Side-chain changes in a minibinder against a Listeria DUF2577 protein

The starting design is an 82-residue minibinder that rests a sheet and a helix against a DUF2577 domain-containing protein from Listeria. All structures and binding effects described here are computed, and none has been measured.

Target sequence: MRYEDINPAFDPLFENITTEQLHVIGVYAPETKVYISLNDGRRSSVTTDIGGLFEYDFETLNVGDVIKFSVKNGTTYDVFLEEKIRE

Starting design: DSIISTKKYPYREVNTKKGIKRAGGNLNKYKSGRYRLFLIIEDGNNVRRAATNGMSKNKKEAEKIAEIILKKLDKIVKKVYQ

The two are predicted to dock like this:
């Protein structure tokens, strides 16, 4: 399901993100703005619902792409997941 | 950082477009004092799970947030299996 080397204790995603699985379903604390970047580019944002669920759709991903999920902490962004696209 | 205690919440069945799934949650306290709620979905022999973040370090508040999330567990499971 998730790659074997990903520590489930810290994993907010239900499924791997791949070049063929561009729809992200993940969790965080409820009603929280989550920022998403591709290869340290411009951040997009989505907000989790009352159950902590967020969703996001990528247009295109390539093997080697790096996705970072973060929350804002004052003037900084705290990355809670970094996902490298493997397939 | 390692898990030092767990509060287990009851499982329930959730009807999805891809069949009936059993799902529940474990509220884990880490050595750092941090809490995360593990949402766990049983799909035959496979288990899907995700760990929430942004939980309080206060036990009562973390349990309150966990209960709020778990009230929406059916919606989460249905979204994963839509």
């Amino acid at each position: 399901m998730r790659y074997e080397d990903i520590n489930p204790a810290f994993d907010p995603l239900f499924e791997n993100i791949t070049t063929e699985q561009l729809h992200v379903i993940g969790v965080y604390a409820p009603e929280t703005k989550v920022y998403i970047s591709l290869n340290d580019g411009r951040r997009s944002s989505v907000t989790t619902d009352i159950g902590g669920l967020f969703e996001y759709d990528f247009e295109t991903l390539n093997v080697g792409d790096v996705i970072k999920f973060s929350v804002k902490n004052g003037t900084t962004y705290d990355v809670f997941l970094e996902e490298k696209i493997r397939e | 950082d390692s898990i030092i205690s767990t509060k287990k919440y009851p499982y329930r069945e959730v009807n999805t477009k891809k069949g009936i799934k059993r799902a529940g949650g474990n509220l884990n306290k880490y050595k750092s004092g941090r809490y995360r709620l593990f949402l766990i979905i049983e799909d035959g022999n496979n288990v899907r799970r995700a760990a929430t973040n942004g939980m309080s370090k206060n036990k009562k508040e973390a349990e309150k947030i966990a209960e709020i999330i778990l009230k929406k567990l059916d919606k989460i499971v249905k979204k994963v299996y839509q």

The binder's fifth strand and the following loop make backbone hydrogen bonds from Ala51 to target Asp11 and from Asn53 to target Ala29. Binder Leu39, Ile41, Ala50, Ile76 and Val80 gather around Phe14, on a target loop. The helix covers target Pro30, Ile50, Gly51 and Leu53, while binder Arg48, Lys75 and Lys79 form salt bridges with target Glu15, Asp49 and Glu55, respectively. Each trial is compared with the baseline, the best design so far.

Trial 1 changes binder alanine 50 to isoleucine, asparagine 53 to glutamine and lysine 75 to arginine. Ala50 touches target Pro12 and Phe14, Asn53 meets target Tyr28 and Ala29, and Lys75 pairs with target Asp49. The combination is predicted to be very harmful. No reliable pose emerges, and the loss cannot be assigned to any one change.

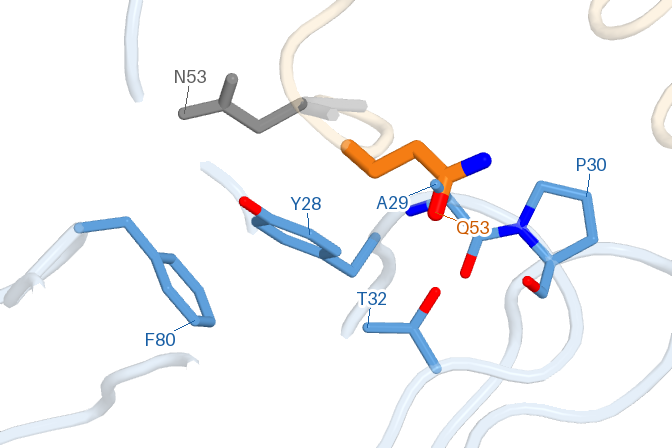
Asparagine 53 to glutamine, overlaid on the baseline pose, with the old side chain gray, the new one orange and target Tyr28, Ala29, Pro30, Thr32 and Phe80 blue. Throughout, dashed lines are the polar contacts of just the one model drawn; a bond that most other predictions lack is treated as absent in the text.

Trial 2 changes valine 80 to phenylalanine, where the binder's helix meets target Phe14. The variant is predicted to bind much more weakly and cannot be placed with confidence. The ring is probably too large for a space that suits valine.

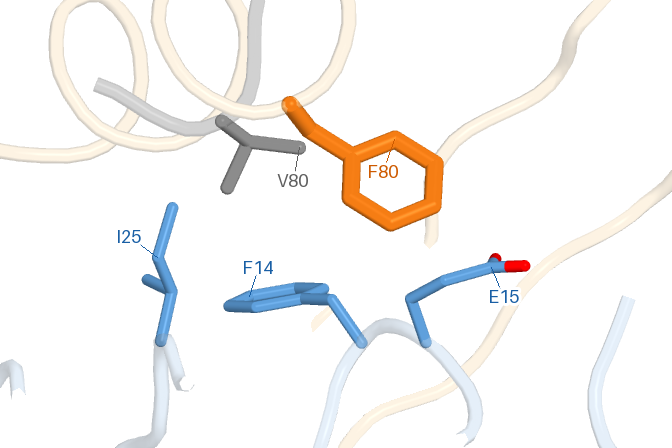
Valine 80 to phenylalanine, with target Phe14, Glu15 and Ile25.

Trial 3 changes binder tyrosine 30 to glutamine, isoleucine 65 to leucine and glutamine 82 to threonine. Tyr30, on the third strand, lies against target Ala9 and Phe10 and hydrogen bonds to the Ala9 backbone. Helical Ile65 touches target Pro30, and terminal Gln82 grazes target His23 and Glu55. The set is computed to be favorable and becomes the baseline. Gln30 only brushes the tyrosine's partners, Leu65 keeps the proline contact and Thr82 has no lasting partner. Binder Thr52 shifts from target Val27 to Tyr28, and binder Ile76 leaves target Leu53. These contacts do not explain the gain.

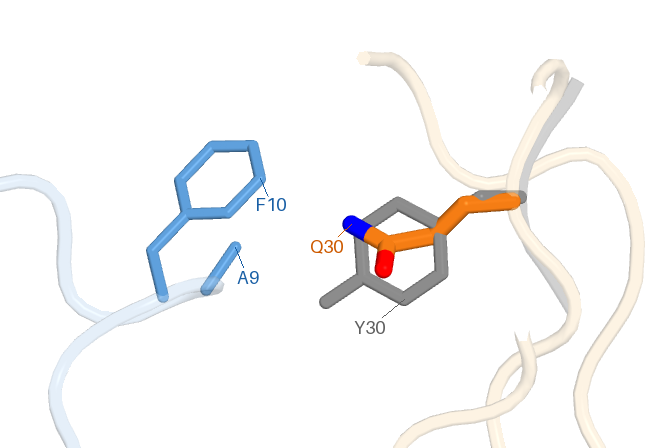
Tyrosine 30 to glutamine, with target Ala9 and Phe10.

Trial 4 changes arginine 36 to aspartate on the binder's fourth strand, where the arginine lies against target Phe10. The result is a poorer predicted binder. Asp36 makes no stable contact, probably because a short, negative side chain cannot replace a long, positive one beside an aromatic ring.

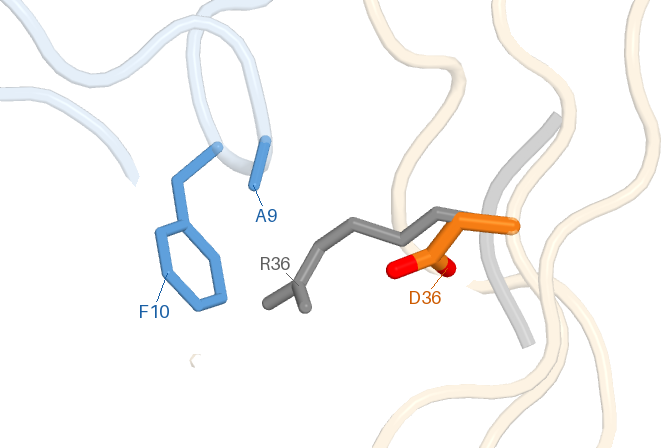
Arginine 36 to aspartate, with target Ala9 and Phe10.

Trial 5 changes lysine 75 to tyrosine, at the binder helix's salt bridge to target Asp49. This is computed to be strongly unfavorable. Binder Tyr75 and Ile76 now touch target Leu53, but the added packing apparently cannot make up for the lost charge pair.

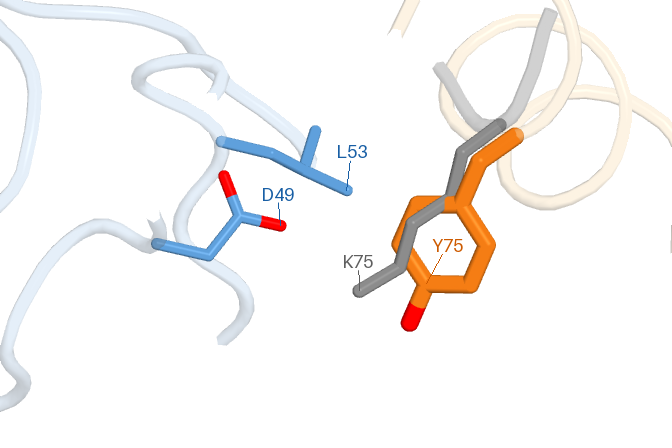
Lysine 75 to tyrosine, with target Asp49 and Leu53.

Trial 6 changes arginine 49 to phenylalanine, alanine 50 to tryptophan and threonine 52 to phenylalanine along the binder's fifth strand. Arg49 touches target Pro8, Ala50 target Pro12 and Phe14, and Thr52 target Tyr28. The variant is far inferior by the score and has no dependable pose. Together, the rings may keep the strand from approaching the target's backbone.

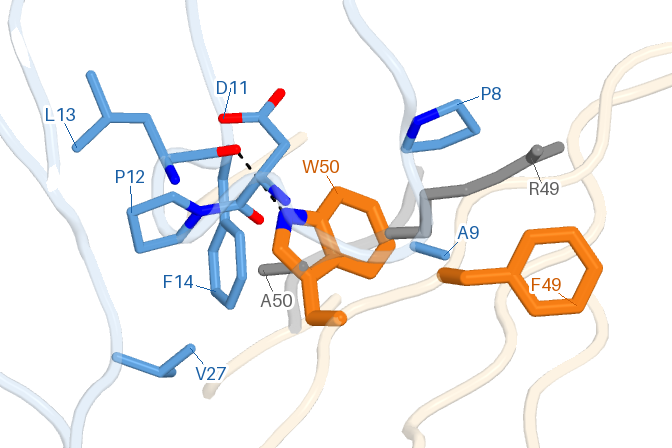
Alanine 50 to tryptophan and arginine 49 to phenylalanine, with target residues including Pro8, Pro12 and Phe14.

Trial 7 changes binder alanine 51 to arginine, methionine 55 to valine and isoleucine 69 to asparagine. Ala51 touches target Phe10 and bonds to the Asp11 backbone, Met55 sits in a loop without a steady partner, and Ile69 covers target Pro30 and Gly51. Much weaker binding is predicted, and the placement is uncertain. Crowding at the strand or a polar group in the helix's nonpolar patch could be responsible, but neither is tested alone.

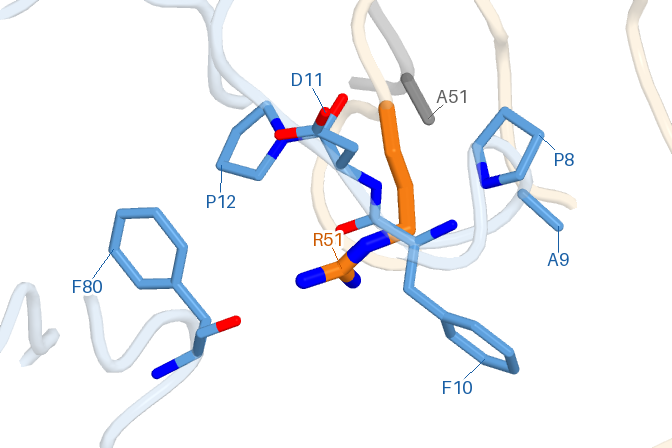
Alanine 51 to arginine, overlaid on the baseline pose, with target residues including Phe10, Asp11 and Pro12.

Trial 8 changes binder glutamine 30 to tyrosine, restoring the starting residue where glutamine only skims target Ala9 and Phe10. The change is predicted to be helpful and is carried forward. Tyr30 again rests on both residues and bonds to the Ala9 backbone, while binder Ala50 gains target Leu13 and binder Ile76 regains target Leu53. Tyrosine probably suits this loop because it offers a broad ring and a hydroxyl together.

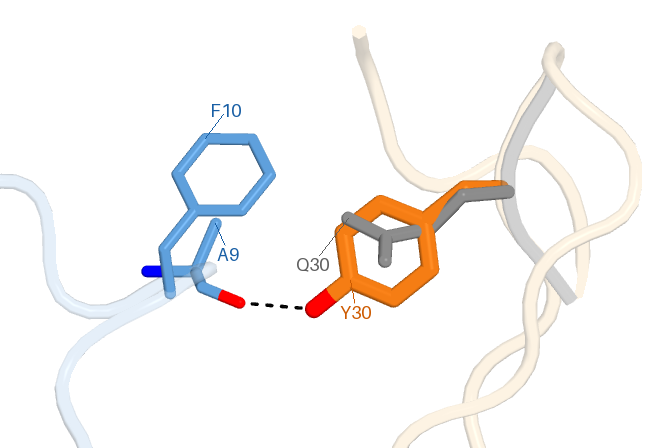
Glutamine 30 to tyrosine, with target Ala9 and Phe10.

Trial 9 changes asparagine 15 to glutamate on the binder's second strand, at a site without steady target contact. It is predicted to be harmless, and the baseline stays. Glu15 also finds no partner, which likely explains why the added charge matters little.

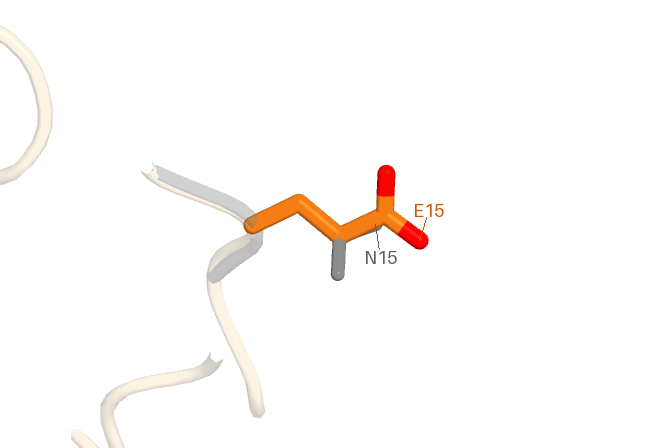
Asparagine 15 to glutamate, with no target residue near enough to draw.

Trial 10 again changes binder valine 80 to phenylalanine, with the valine still against target Phe14. On this baseline too, the variant is a far poorer predicted binder with no trustworthy pose. The repetition supports the inference that room here is limited.

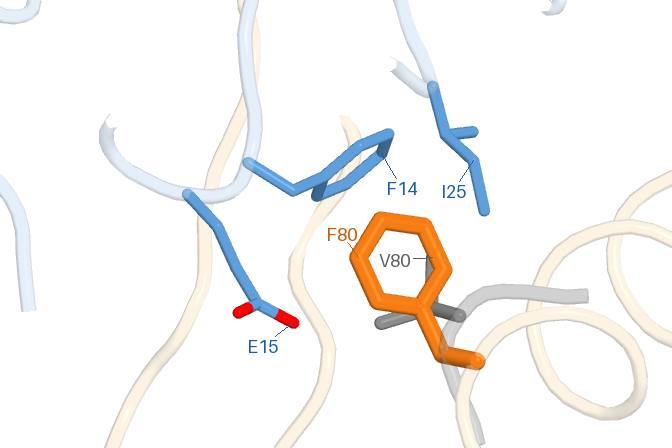
Valine 80 to phenylalanine, with target Phe14, Glu15 and Ile25.

Trial 11 changes binder lysine 75 to methionine, replacing the partner of target Asp49. This is predicted to be very harmful, leaving the binder's position unresolved. Methionine is long and flexible like lysine but uncharged, so this result and the tyrosine variant both point to a need for the charge.

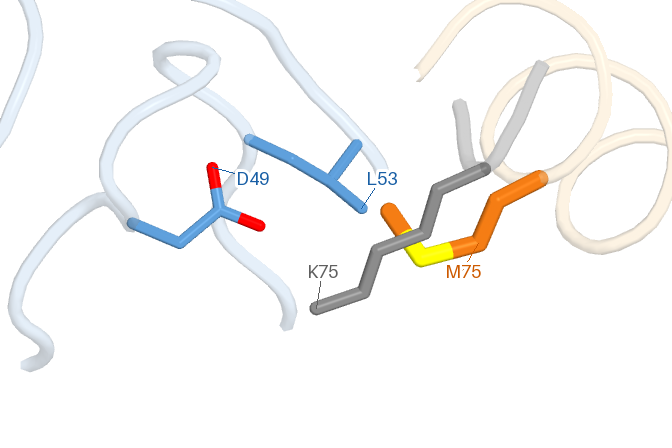
Lysine 75 to methionine, with target Asp49 and Leu53.

Trial 12 changes threonine 52 to valine, where the binder's fifth strand touches target Tyr28. The variant is predicted to bind more tightly and becomes the baseline. Val52 contacts both target Val27 and Tyr28. Exchanging a hydroxyl for a methyl keeps the branched shape and probably matches these hydrophobic neighbors better. Elsewhere, binder Arg48 gains target Met1 and binder Lys75 gains target Leu53, while binder Asp1 and Tyr30 lose target Phe10 and binder Ala50 loses target Leu13.

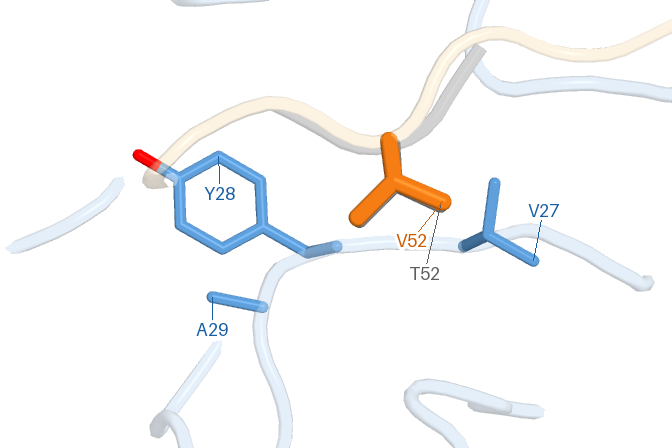
Threonine 52 to valine, with target Val27, Tyr28 and Ala29.

Trial 13 changes binder tyrosine 30 to methionine, arginine 36 to lysine and alanine 50 to leucine. Tyr30 by now only grazes target Ala9, Arg36 lies on target Phe10, and Ala50 meets target Pro12 and Phe14. The set is computed to be unfavorable. Met30 has no steady contact, Lys36 trades the ring for a hydrogen bond to the target's Ala9 backbone, and Leu50 keeps only target Phe14. Binder Phe38 and Leu39 lose target Pro8 and Phe14, respectively, and target Leu53 passes from binder Lys75 to Lys79. The larger leucine may displace the sheet, although its effect is not isolated.

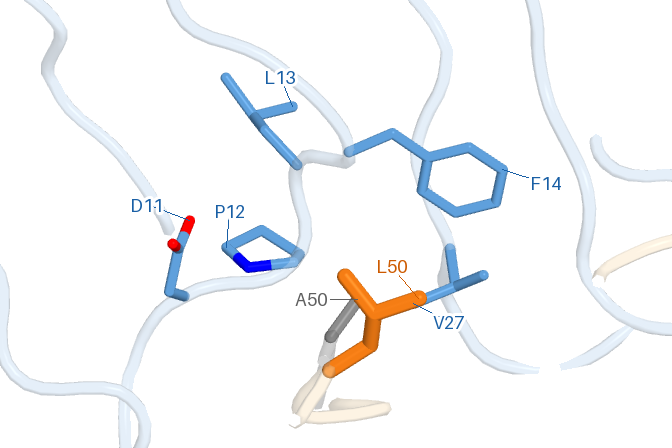
Alanine 50 to leucine, with target Asp11, Pro12, Leu13, Phe14 and Val27.

Trial 14 repeats binder asparagine 15 to glutamate, still at a site with no regular partner. It is computed to be neutral and is not kept. Glu15 again makes no stable contact, and binder Arg48 loses target Met1 at no evident cost.

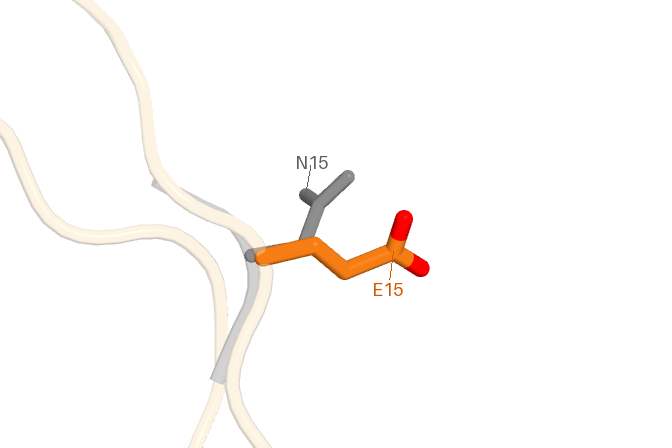
Asparagine 15 to glutamate, with no target residue near enough to draw.

Trial 15 changes leucine 65 to isoleucine, the starting residue, where the binder's helix covers target Pro30. Predicted binding is about the same, so leucine stays. Isoleucine keeps the contact, suggesting that either isomer gives the proline enough nonpolar surface.

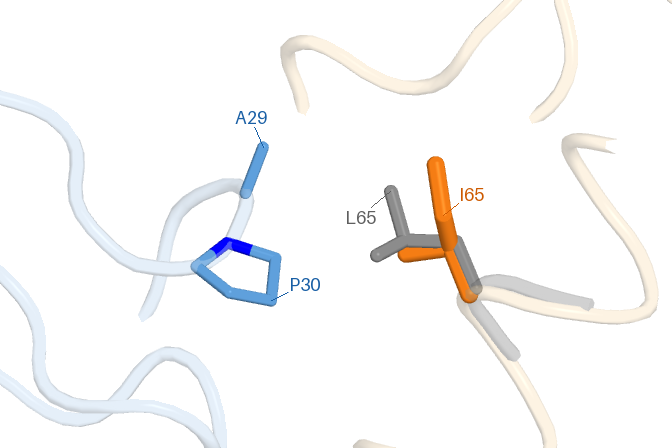
Leucine 65 to isoleucine, with target Ala29 and Pro30.

Trial 16 changes threonine 82 to glutamine at the binder's terminus, which has no lasting target contact. This reversal is predicted to be harmless, and threonine remains. Gln82 makes no steady contact either, so the position seems to contribute little.

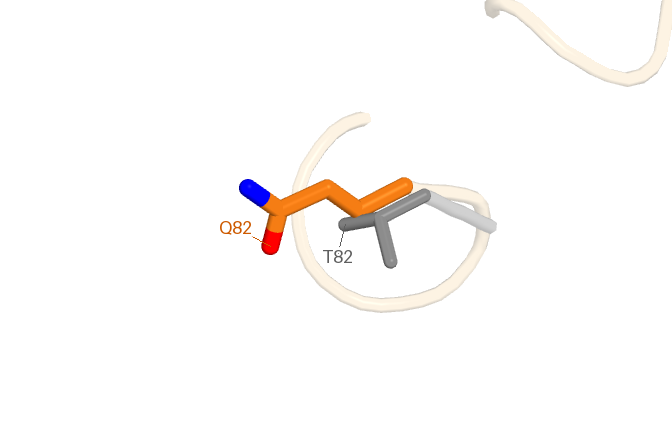
Threonine 82 to glutamine, with no target residue near enough to draw.

Trial 17 changes leucine 39 to isoleucine, on the binder's fourth strand against target Phe14. The variant is comparable by the score, and the baseline stands. Ile39 still touches the ring, probably because its size and character are similar. Binder Lys79 replaces Ile76 against target Leu53, and binder Arg48 loses target Met1.

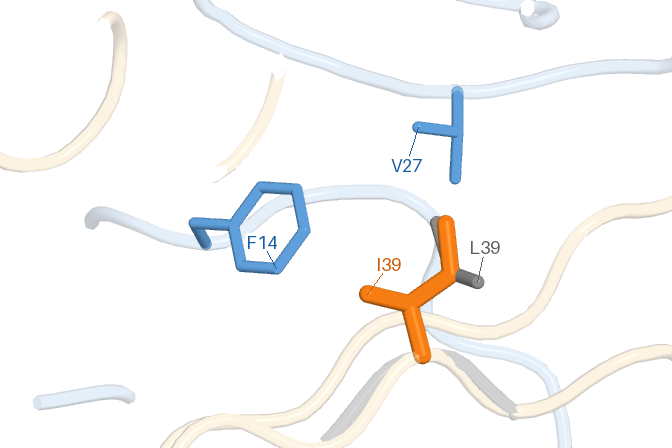
Leucine 39 to isoleucine, with target Phe14 and Val27.

Trial 18 changes binder alanine 50 to phenylalanine, leucine 65 to arginine and valine 80 to leucine. Ala50 touches target Pro12 and Phe14, Leu65 target Pro30, and Val80 target Phe14. The combination is computed to be strongly unfavorable and yields no reliable pose. Extra bulk around the target's ring and a charge against its proline are both plausible causes.

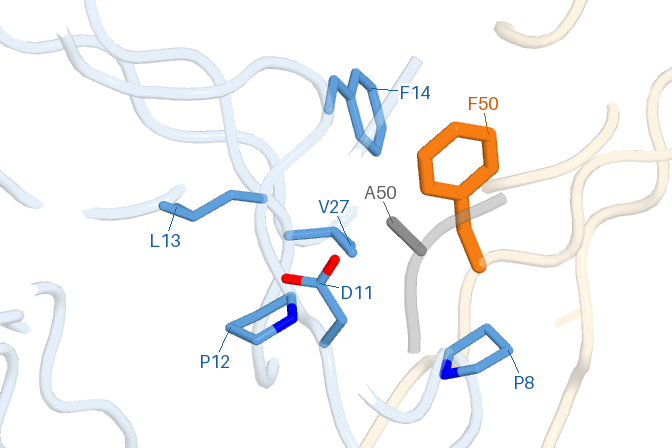
Alanine 50 to phenylalanine, with target residues including Pro12, Phe14 and Val27.

Trial 19 changes isoleucine 41 to leucine, another contact between the binder's fourth strand and target Phe14. It is predicted to be harmless but is not adopted. Leu41 keeps the contact, suggesting that the exact branching matters little here.

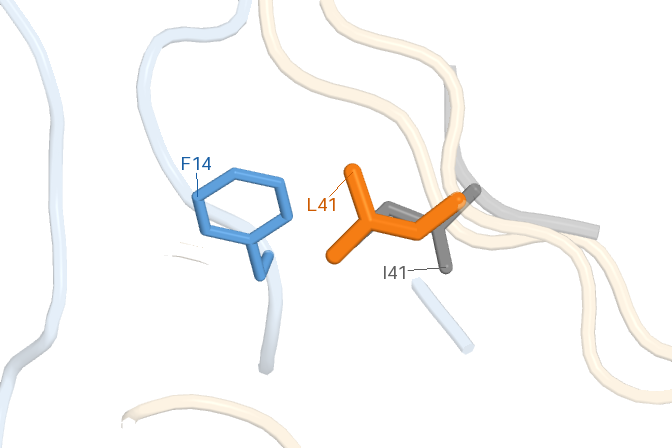
Isoleucine 41 to leucine, with target Phe14.

The best design overall is that of trial 12, a far better predicted binder than the start, with a confidently modelled interface. It differs from the start at Val52, Leu65 and Thr82. Of these, only valine is predicted to be helpful as a single change, since either of the others can be reversed with little effect.

Final design: DSIISTKKYPYREVNTKKGIKRAGGNLNKYKSGRYRLFLIIEDGNNVRRAAVNGMSKNKKEAEKLAEIILKKLDKIVKKVYT

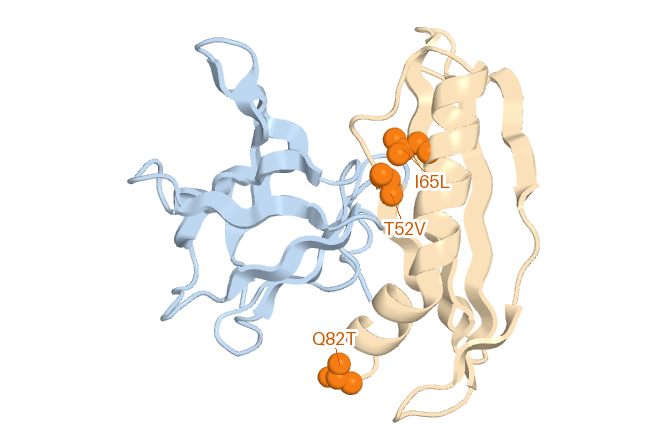
The whole final complex, with the target pale blue, the binder pale orange and side chains that differ from the start as orange spheres.

For this target, the predictions favor a binder that makes backbone hydrogen bonds through positions 51 and 53 and surrounds target Phe14 with aliphatic side chains: leucine or isoleucine at 39 and 41, alanine at 50, isoleucine at 76 and valine at 80. They favor binder Val52 against target Val27 and Tyr28, Arg36 against target Phe10, and Lys75 opposite target Asp49. Either leucine or isoleucine at binder position 65 serves against target Pro30, alongside binder Ile69. Tyrosine is preferred to glutamine at binder position 30, although its contact is faint in the final model.

The predictions argue against an uncharged residue at binder position 75, phenylalanine at 80 and aspartate at 36. Larger residues at 50 and 51 and polar ones at 65 and 69 also look unfavorable, though that evidence comes only from combined changes.